The binder covered a largely hydrophobic surface on a bacterial LuxR family transcriptional regulator, where a short helix and its neighboring loops lie beside several β-strands.

Target sequence: MLNQVIYSNSLNLNSYNLIDGPVFIKDKLGRYLWANSFFIGHSAGYGSLGDIVNKIDTDFPWHEYADELRLHDKSVIETQQSQNHFEQIVRHDNTFVNILSRKSPLIDNHGKLMGLIGFSIALPQAKGITVLSKRENECIRLLSKGYTDKKIAKQLSISPRTVETHLTAAKRKLDVTTRAELIALFCRVYP

Starting sequence of the 64-residue minibinder: MTQEEQDEFLFRLFMSKYVKVPLDASPKKTKKQLKKYLKQFGDDMLKVLEVFFGKSIIKKYLKE

Structure prediction before any mutation:
């Protein structure tokens, strides 16, 4: 179980405040034990750790998404393996955010499962893949496999300029600025 | 995607978002920028990244 995290008194949780993104610890029942400054302030809209401790996802602005978040959390707890999930949340300012989250089992110094530690990376807003043309989808799928524009063009029997046009249109339709963001939106939730 | 490929993608996405390394950057450039990032933030950041991504991925990028 190389994908487990061991909680230790020597672990400096304040170091996670250096990350400009949410980091959090939950127990096995989904109650928040700790979160970094970004989570507390930017995501949840609170001023201190005490405002979030022992709360569950239904207590936060993202309550509408709490059931899906809990299903993903339960999977991590049950399998005791780290998992990546595409998730959705709403911040305290009503900003809708698509996220890619990684959650890892958190094990105490005695080998007992405490819960999980997680972080997430905000993805750009997307209206869903149904707004993309068939060619745009084909280009992004090959891009996500690591194909260059030339290799995509060859595979699809189109010019590299046409590939760039499709990817630019896809970025515009999904309101993203980078190819990395574009790929992240097409990553499937893995069973 | 294999689990290793998913973990690599997540790591590169992190580097793109927070370290400003292009997602399609070479492994050599990614290694250089990771080392620079860790030098700026010290051993505590290394422990954070090992928690996030596991030691094997981080060791891969720090090994010469």
């Amino acid at each position: 179980m190389l994908n487990q995290v061991i909680y230790s008194n020597s672990l400096n949780l304040n170091s996670y405040n250096l990350i400009d993104g949410p980091v959090f610890i939950k127990d096995k029942l989904g109650r928040y034990l700790w979160a970094n400054s970004f989570f507390i302030g930017h995501s949840a809209g609170y001023g201190s750790l005490g405002d979030i401790v022992n709360k569950i996802d239904t207590d936060f602005p993202w309550h509408e998404y709490a059931d899906e978040l809990r299903l993903h959390d339960k999977s991590v707890i049950e399998t005791q393996q780290s998992q990546n999930h595409f998730e959705q949340i709403v911040r305290h300012d009503n900003t809708f955010v698509n996220i890619l989250s990684r959650k890892s089992p958190l094990i105490d110094n005695h080998g007992k499962l405490m819960g999980l530690i997680g972080f997430s990376i905000a993805l750009p807003q997307a209206k869903g893949i149904t707004v993309l043309s068939k060619r745009e989808n084909e280009c992004i799928r090959l891009l996500s496999k690591g194909y260059t524009d030339k290799k995509i063009a060859k595979q699809l029997s189109i010019s590299p300029r046409t590939v760039e046009t499709h990817l630019t249109a896809a970025k515009r339709k999904l309101d993203v600025t980078t190819r990395a963001e574009l790929i992240a939106l097409f990553c499937r939730v893995y069973p | 995607m294999t689990q290793e490929e998913q973990d690599e993608f997540l790591f590169r996405l992190f580097m793109s978002k927070y370290v400003k390394v292009p997602l399609d950057a070479s492994p050599k450039k990614t290694k250089k920028q990771l080392k620079k990032y860790l030098k700026q933030f010290g051993d505590d950041m290394l422990k954070v990244l090992e928690v996030f991504f596991g030691k094997s991925i981080i060791k891969k990028y720090l090994k010469e």

The binder's first helix lay across the strands, with Leu10 against target Leu100, Arg102 and Phe119, and Asp7 in a salt bridge to that arginine. Its third helix set Val48 and Phe52 against target Tyr16 and Ile19. All structures and effects on binding described here were computed, and none has been tested experimentally.

The first candidate, Val48Ile, improved the modelled interface. Isoleucine kept valine's contacts with target Ser15, Tyr16 and Ile19 and also reached Leu11 as the binder shifted. Its extra carbon probably filled this hydrophobic patch more completely. The candidate became the parent sequence, the basis for further changes and comparisons.

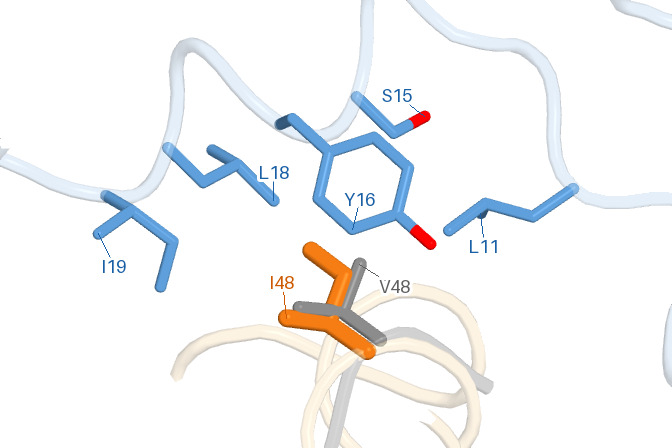
Val48Ile beside target Leu11, Ser15, Tyr16 and Ile19, with the old side chain gray, the new one orange and target residues blue. Here and below, any dashes link polar atoms that lie close in one sampled model; the text counts only contacts that most of the models share.

Gly42Ser + Phe52Ile was predicted to diminish binding sharply, and the binder could not be placed reliably. Binder Gly42, in a loop, had made no stable contact, whereas Phe52 had nestled among target Tyr16, Ile19, Val23 and Phe119. A shorter, β-branched side chain may fit there poorly, though losing the flexible glycine could also have mattered.

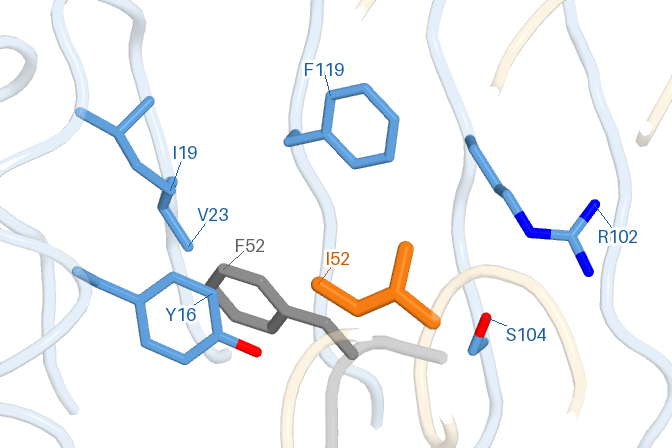
Phe52Ile among target Tyr16, Ile19, Val23, Arg102 and Phe119.

With Tyr18Gln + Phe53Ile, the modelled interface deteriorated. The glutamine, in the first helix, hydrogen-bonded to the backbone of target Leu18 as well as Asp20, but the isoleucine only grazed target Phe119, on which phenylalanine had rested. The binder moved, and its Phe14 left target Ile19 and Ile121. Lost packing apparently outweighed the added hydrogen bond.

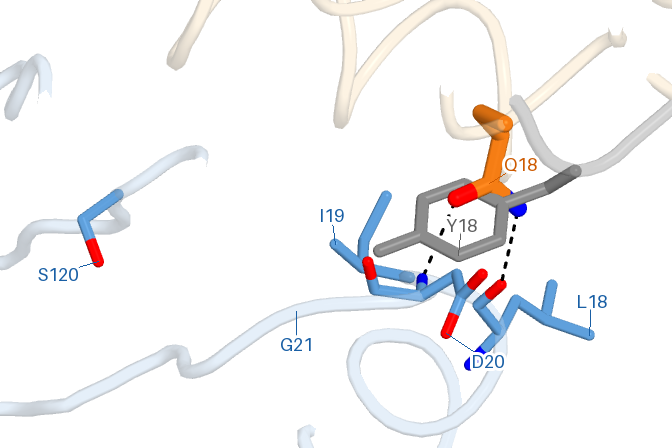
Tyr18Gln near target Leu18, Ile19 and Asp20.

Phe14Trp + Val51Thr + Phe52Asp greatly diminished predicted binding and yielded no dependable bound structure. The changes enlarged a ring facing target Ile19 and Ile121, added a hydroxyl near Ile117 and put a charge in the hydrophobic pocket beside Val23. Burying a charge is costly, making aspartate the likeliest cause, although it was not tested alone.

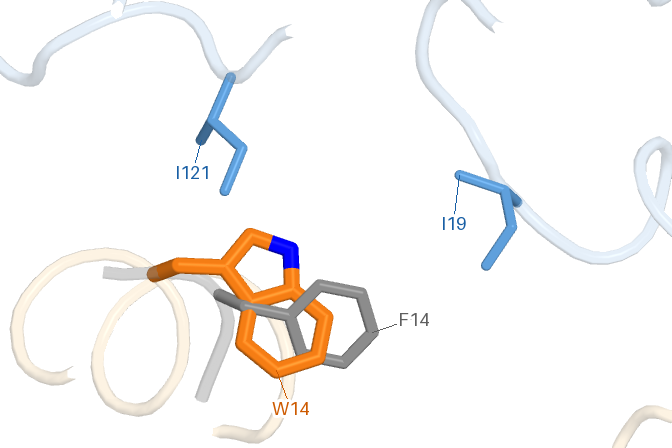
Phe14Trp, overlaid on the parent's pose, beside target Ile19 and Ile121.

The modelled interface deteriorated severely with Ile48Val + Phe53Glu. Returning to valine gave up target Leu11 and Ile19, while glutamate lost the ring's contact with target Phe119 and merely brushed Arg102. The nearby positive charge seemingly offered little compensation for lost hydrophobic contact.

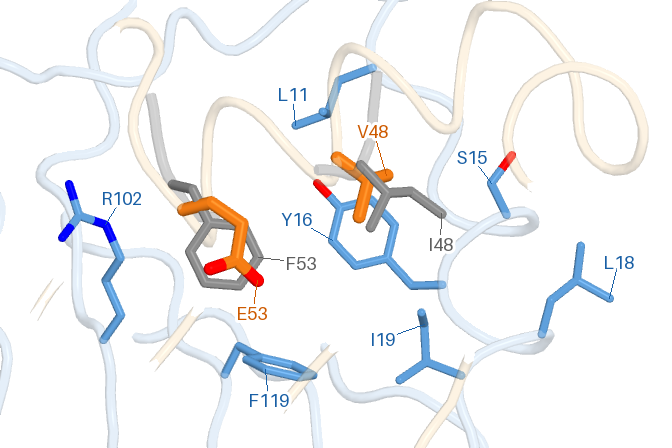
Ile48Val + Phe53Glu with target Leu11, Tyr16, Ile19, Arg102 and Phe119.

Leu10Phe + Gln33Glu + Phe52Leu left predicted binding about the same, and the parent sequence stayed. Binder Phe10 added target Ser101 and Ile121, but nearby Phe14 traded target Ile19 and Ile121 for Phe119, perhaps offsetting the gain. Leucine preserved the contacts of binder position 52, and position 33, in the second helix, had no lasting contact either way.

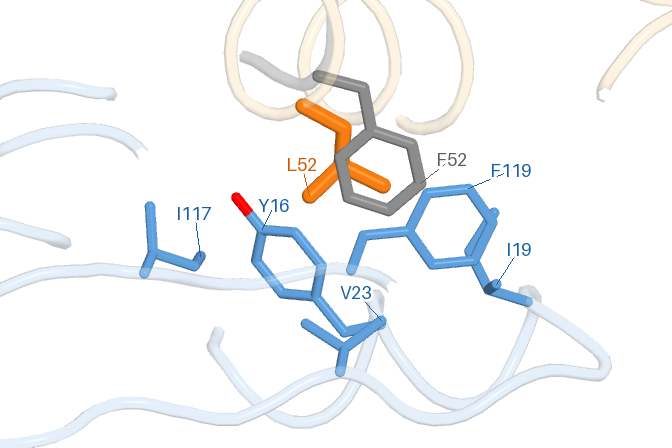
Phe52Leu among target Tyr16, Ile19, Val23, Ile117 and Phe119.

Tyr18Lys + Phe52Glu was expected to diminish binding greatly. No trustworthy complex emerged, so the new contacts were unknown. An acid again replaced the ring in the target's hydrophobic pocket, a plausible cause, though removing the tyrosine that held target Asp20 may have contributed.

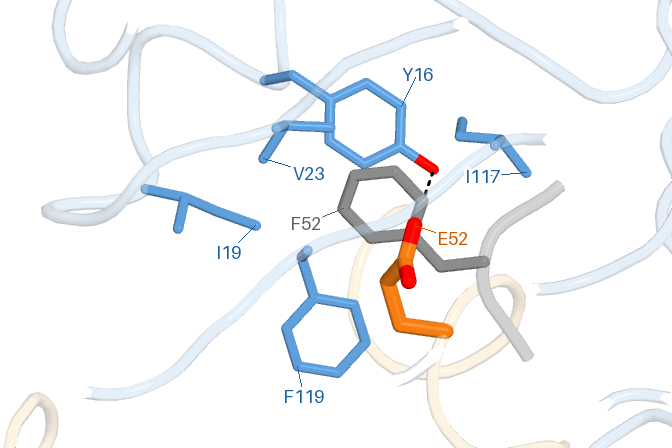
Phe52Glu with target Tyr16, Ile19, Val23, Ile117 and Phe119.

Asp44Glu + Phe52Leu was predicted to boost binding. On the third helix, aspartate had hydrogen-bonded to target Ser15, and the longer glutamate reached Asn12 too. Leucine lost target Val23 but retained Tyr16, Ile19 and Phe119 as the binder repositioned. Glutamate's reach may have helped, but neither change was isolated. Both entered the parent sequence.

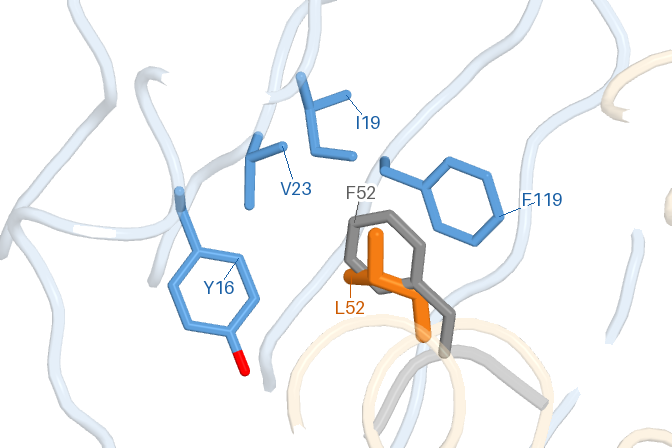
Phe52Leu beside target Tyr16, Ile19, Val23 and Phe119.

With Phe9Glu + Leu10Phe + Phe53Leu, the modelled interface improved. Binder Phe10 spread farther across the strands, adding target Asn84 and Ser101, and binder Phe14 gained target Phe119 and Ile121. The glutamate kept target Leu100 but lost Pro191, while the new leucine still touched Phe119. Broader packing is a reasonable explanation, yet Leu10Phe had earlier appeared in a neutral candidate, so its context probably mattered. All three changes were carried forward.

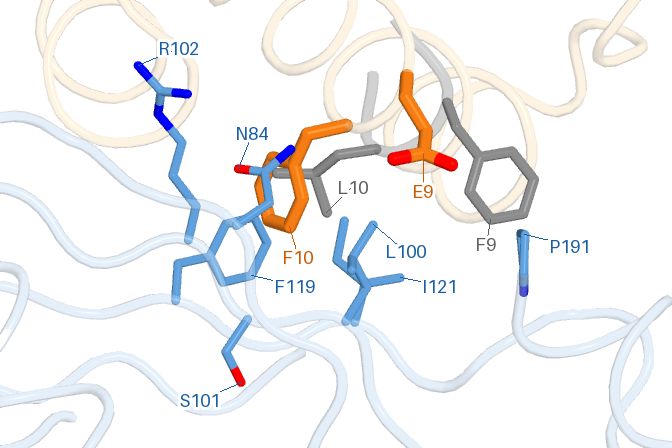
Phe9Glu + Leu10Phe near target Asn84, Leu100, Ser101, Phe119 and Pro191.

Gln6Leu + Glu9Lys made little difference to predicted binding and was not kept. Both new first-helix side chains reached target Phe86, but a backbone hydrogen bond between binder position 6 and target Asn84 disappeared, and the binder's Phe14 and Lys17 left target Ile121. Gains and losses appeared to cancel.

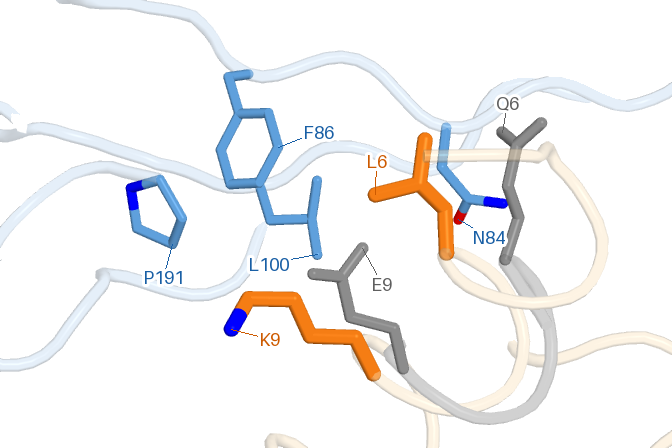
Gln6Leu + Glu9Lys beside target Asn84, Phe86 and Leu100.

Val51Ile + Leu52Met made the modelled interface deteriorate markedly. Binder position 51 exchanged target Tyr16 and Ile117 for Val5, and methionine lost leucine's contacts with target Tyr16, Val23 and Ile117. Both replacements were hydrophobic, suggesting that this pocket also selects for shape.

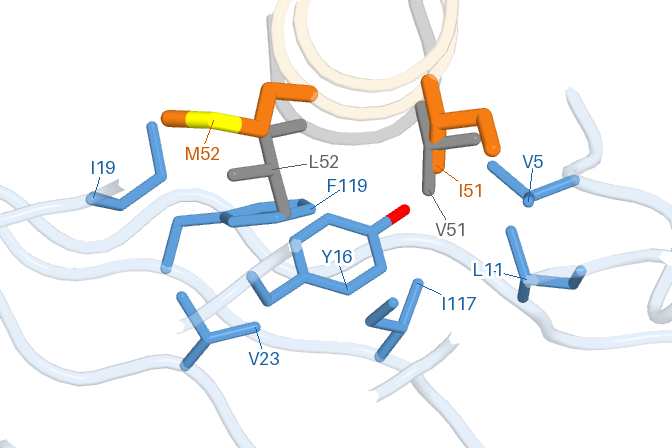
Val51Ile + Leu52Met among target Val5, Tyr16, Val23, Ile117 and Phe119.

For Lys47Pro + Leu52Glu, predicted binding diminished steeply. Proline lost lysine's contact with target Leu11 and may have distorted the third helix. Glutamate hydrogen-bonded to target Tyr16 but gave up Ile19, Val23 and Ile117, probably a poor exchange in such nonpolar surroundings.

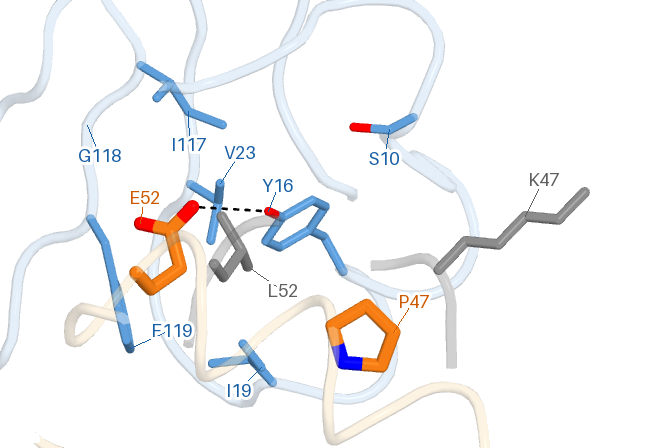
Lys47Pro + Leu52Glu near target Tyr16, Ile19, Val23 and Ile117.

Leu53Pro was predicted to diminish binding strongly. It gained a backbone hydrogen bond to target Arg102 but lost the packing against Phe119, and binder Phe10 and Phe14 also shed contacts. Proline likely removed useful hydrophobic cover while constraining the helix backbone.

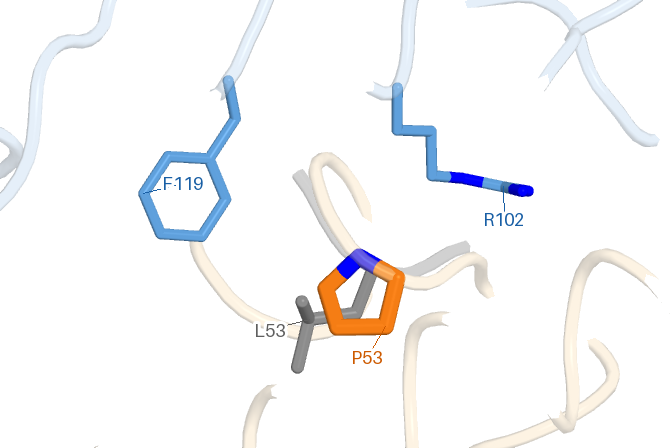
Leu53Pro beside target Arg102 and Phe119.

Met45Leu left the modelled interface about as good as before and was not adopted. Methionine, on the third helix, had lain against target Leu18 and Ile19, whereas leucine scarcely reached Ile19. Gains elsewhere, including a hydrogen bond from binder Glu44 to target Asn12, may have compensated.

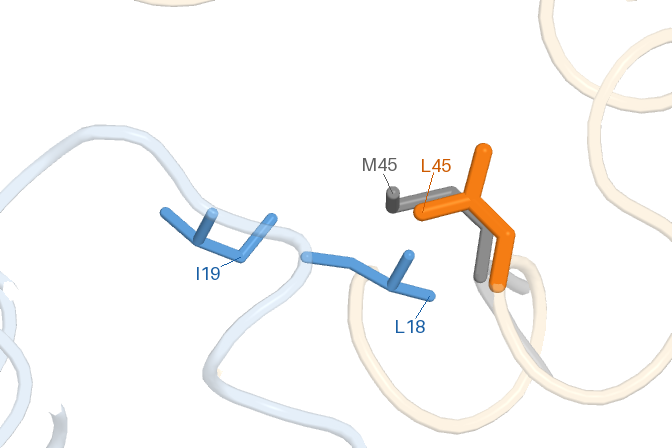
Met45Leu next to target Leu18 and Ile19.

With Phe10Tyr + Leu13Met, predicted binding was essentially unchanged, so the parent sequence stood. Tyrosine kept the ring's packing and hydrogen-bonded to the backbone of target Leu100, Arg102 and Phe119, while methionine added Leu123. However, binder Phe14 and Tyr18 lost target Ile121, and the new bonds may only have repaid the cost of taking a hydroxyl out of water.

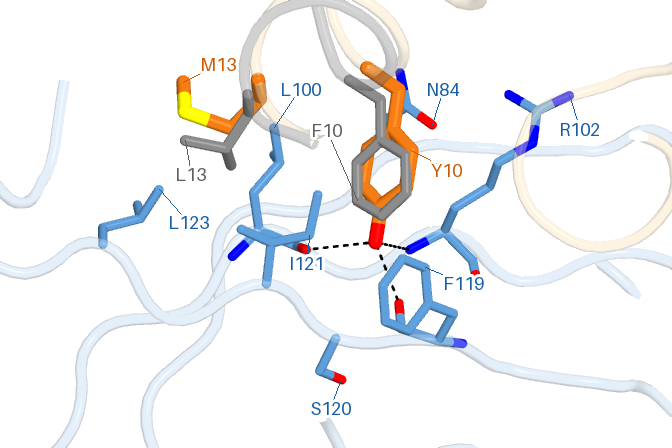
Phe10Tyr + Leu13Met with target Leu100, Arg102, Phe119, Ile121 and Leu123.

The best design overall carried Phe9Glu + Leu10Phe + Asp44Glu + Val48Ile + Phe52Leu + Phe53Leu. Its interface was modelled with confidence, and its predicted binding was far better than at the start.

Final sequence: MTQEEQDEEFFRLFMSKYVKVPLDASPKKTKKQLKKYLKQFGDEMLKILEVLLGKSIIKKYLKE

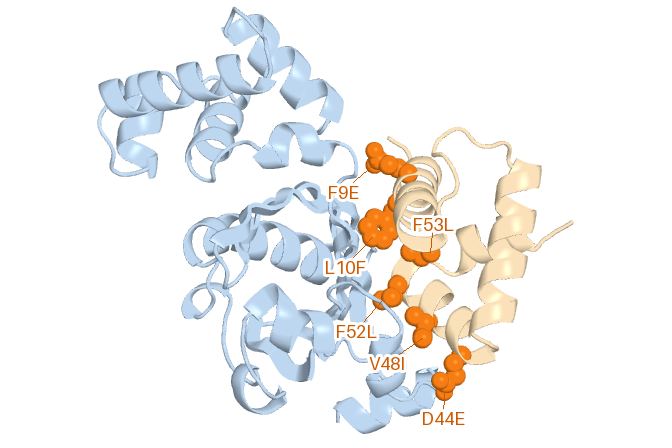
The final complex, with the target pale blue, the binder pale orange and side chains that differ from the start as orange spheres.

Overall, the predictions favored two well-fitted hydrophobic helix faces. On the binder's third helix, that meant isoleucine at 48 reaching target Leu11, valine at 51 against target Ile117, and leucine or phenylalanine at 52 and 53 around target Phe119. On the first helix, it meant a large side chain at 10, with phenylalanine and tyrosine both suitable, supported by Leu13, Phe14 and Tyr18 around target Ile121. Polar contacts bordered this core, from binder Gln6, Asp7 and Glu44 to target Asn84, Arg102 and Ser15, respectively.

The predictions argued most directly against proline at binder position 53. They also disfavored acids at 52 or 53, isoleucine at 51 through 53, methionine at 52 and proline at 47, although these appeared only alongside other changes. Extra hydrogen bonds were generally a poor substitute for snug packing against target Tyr16, Ile19 and Phe119.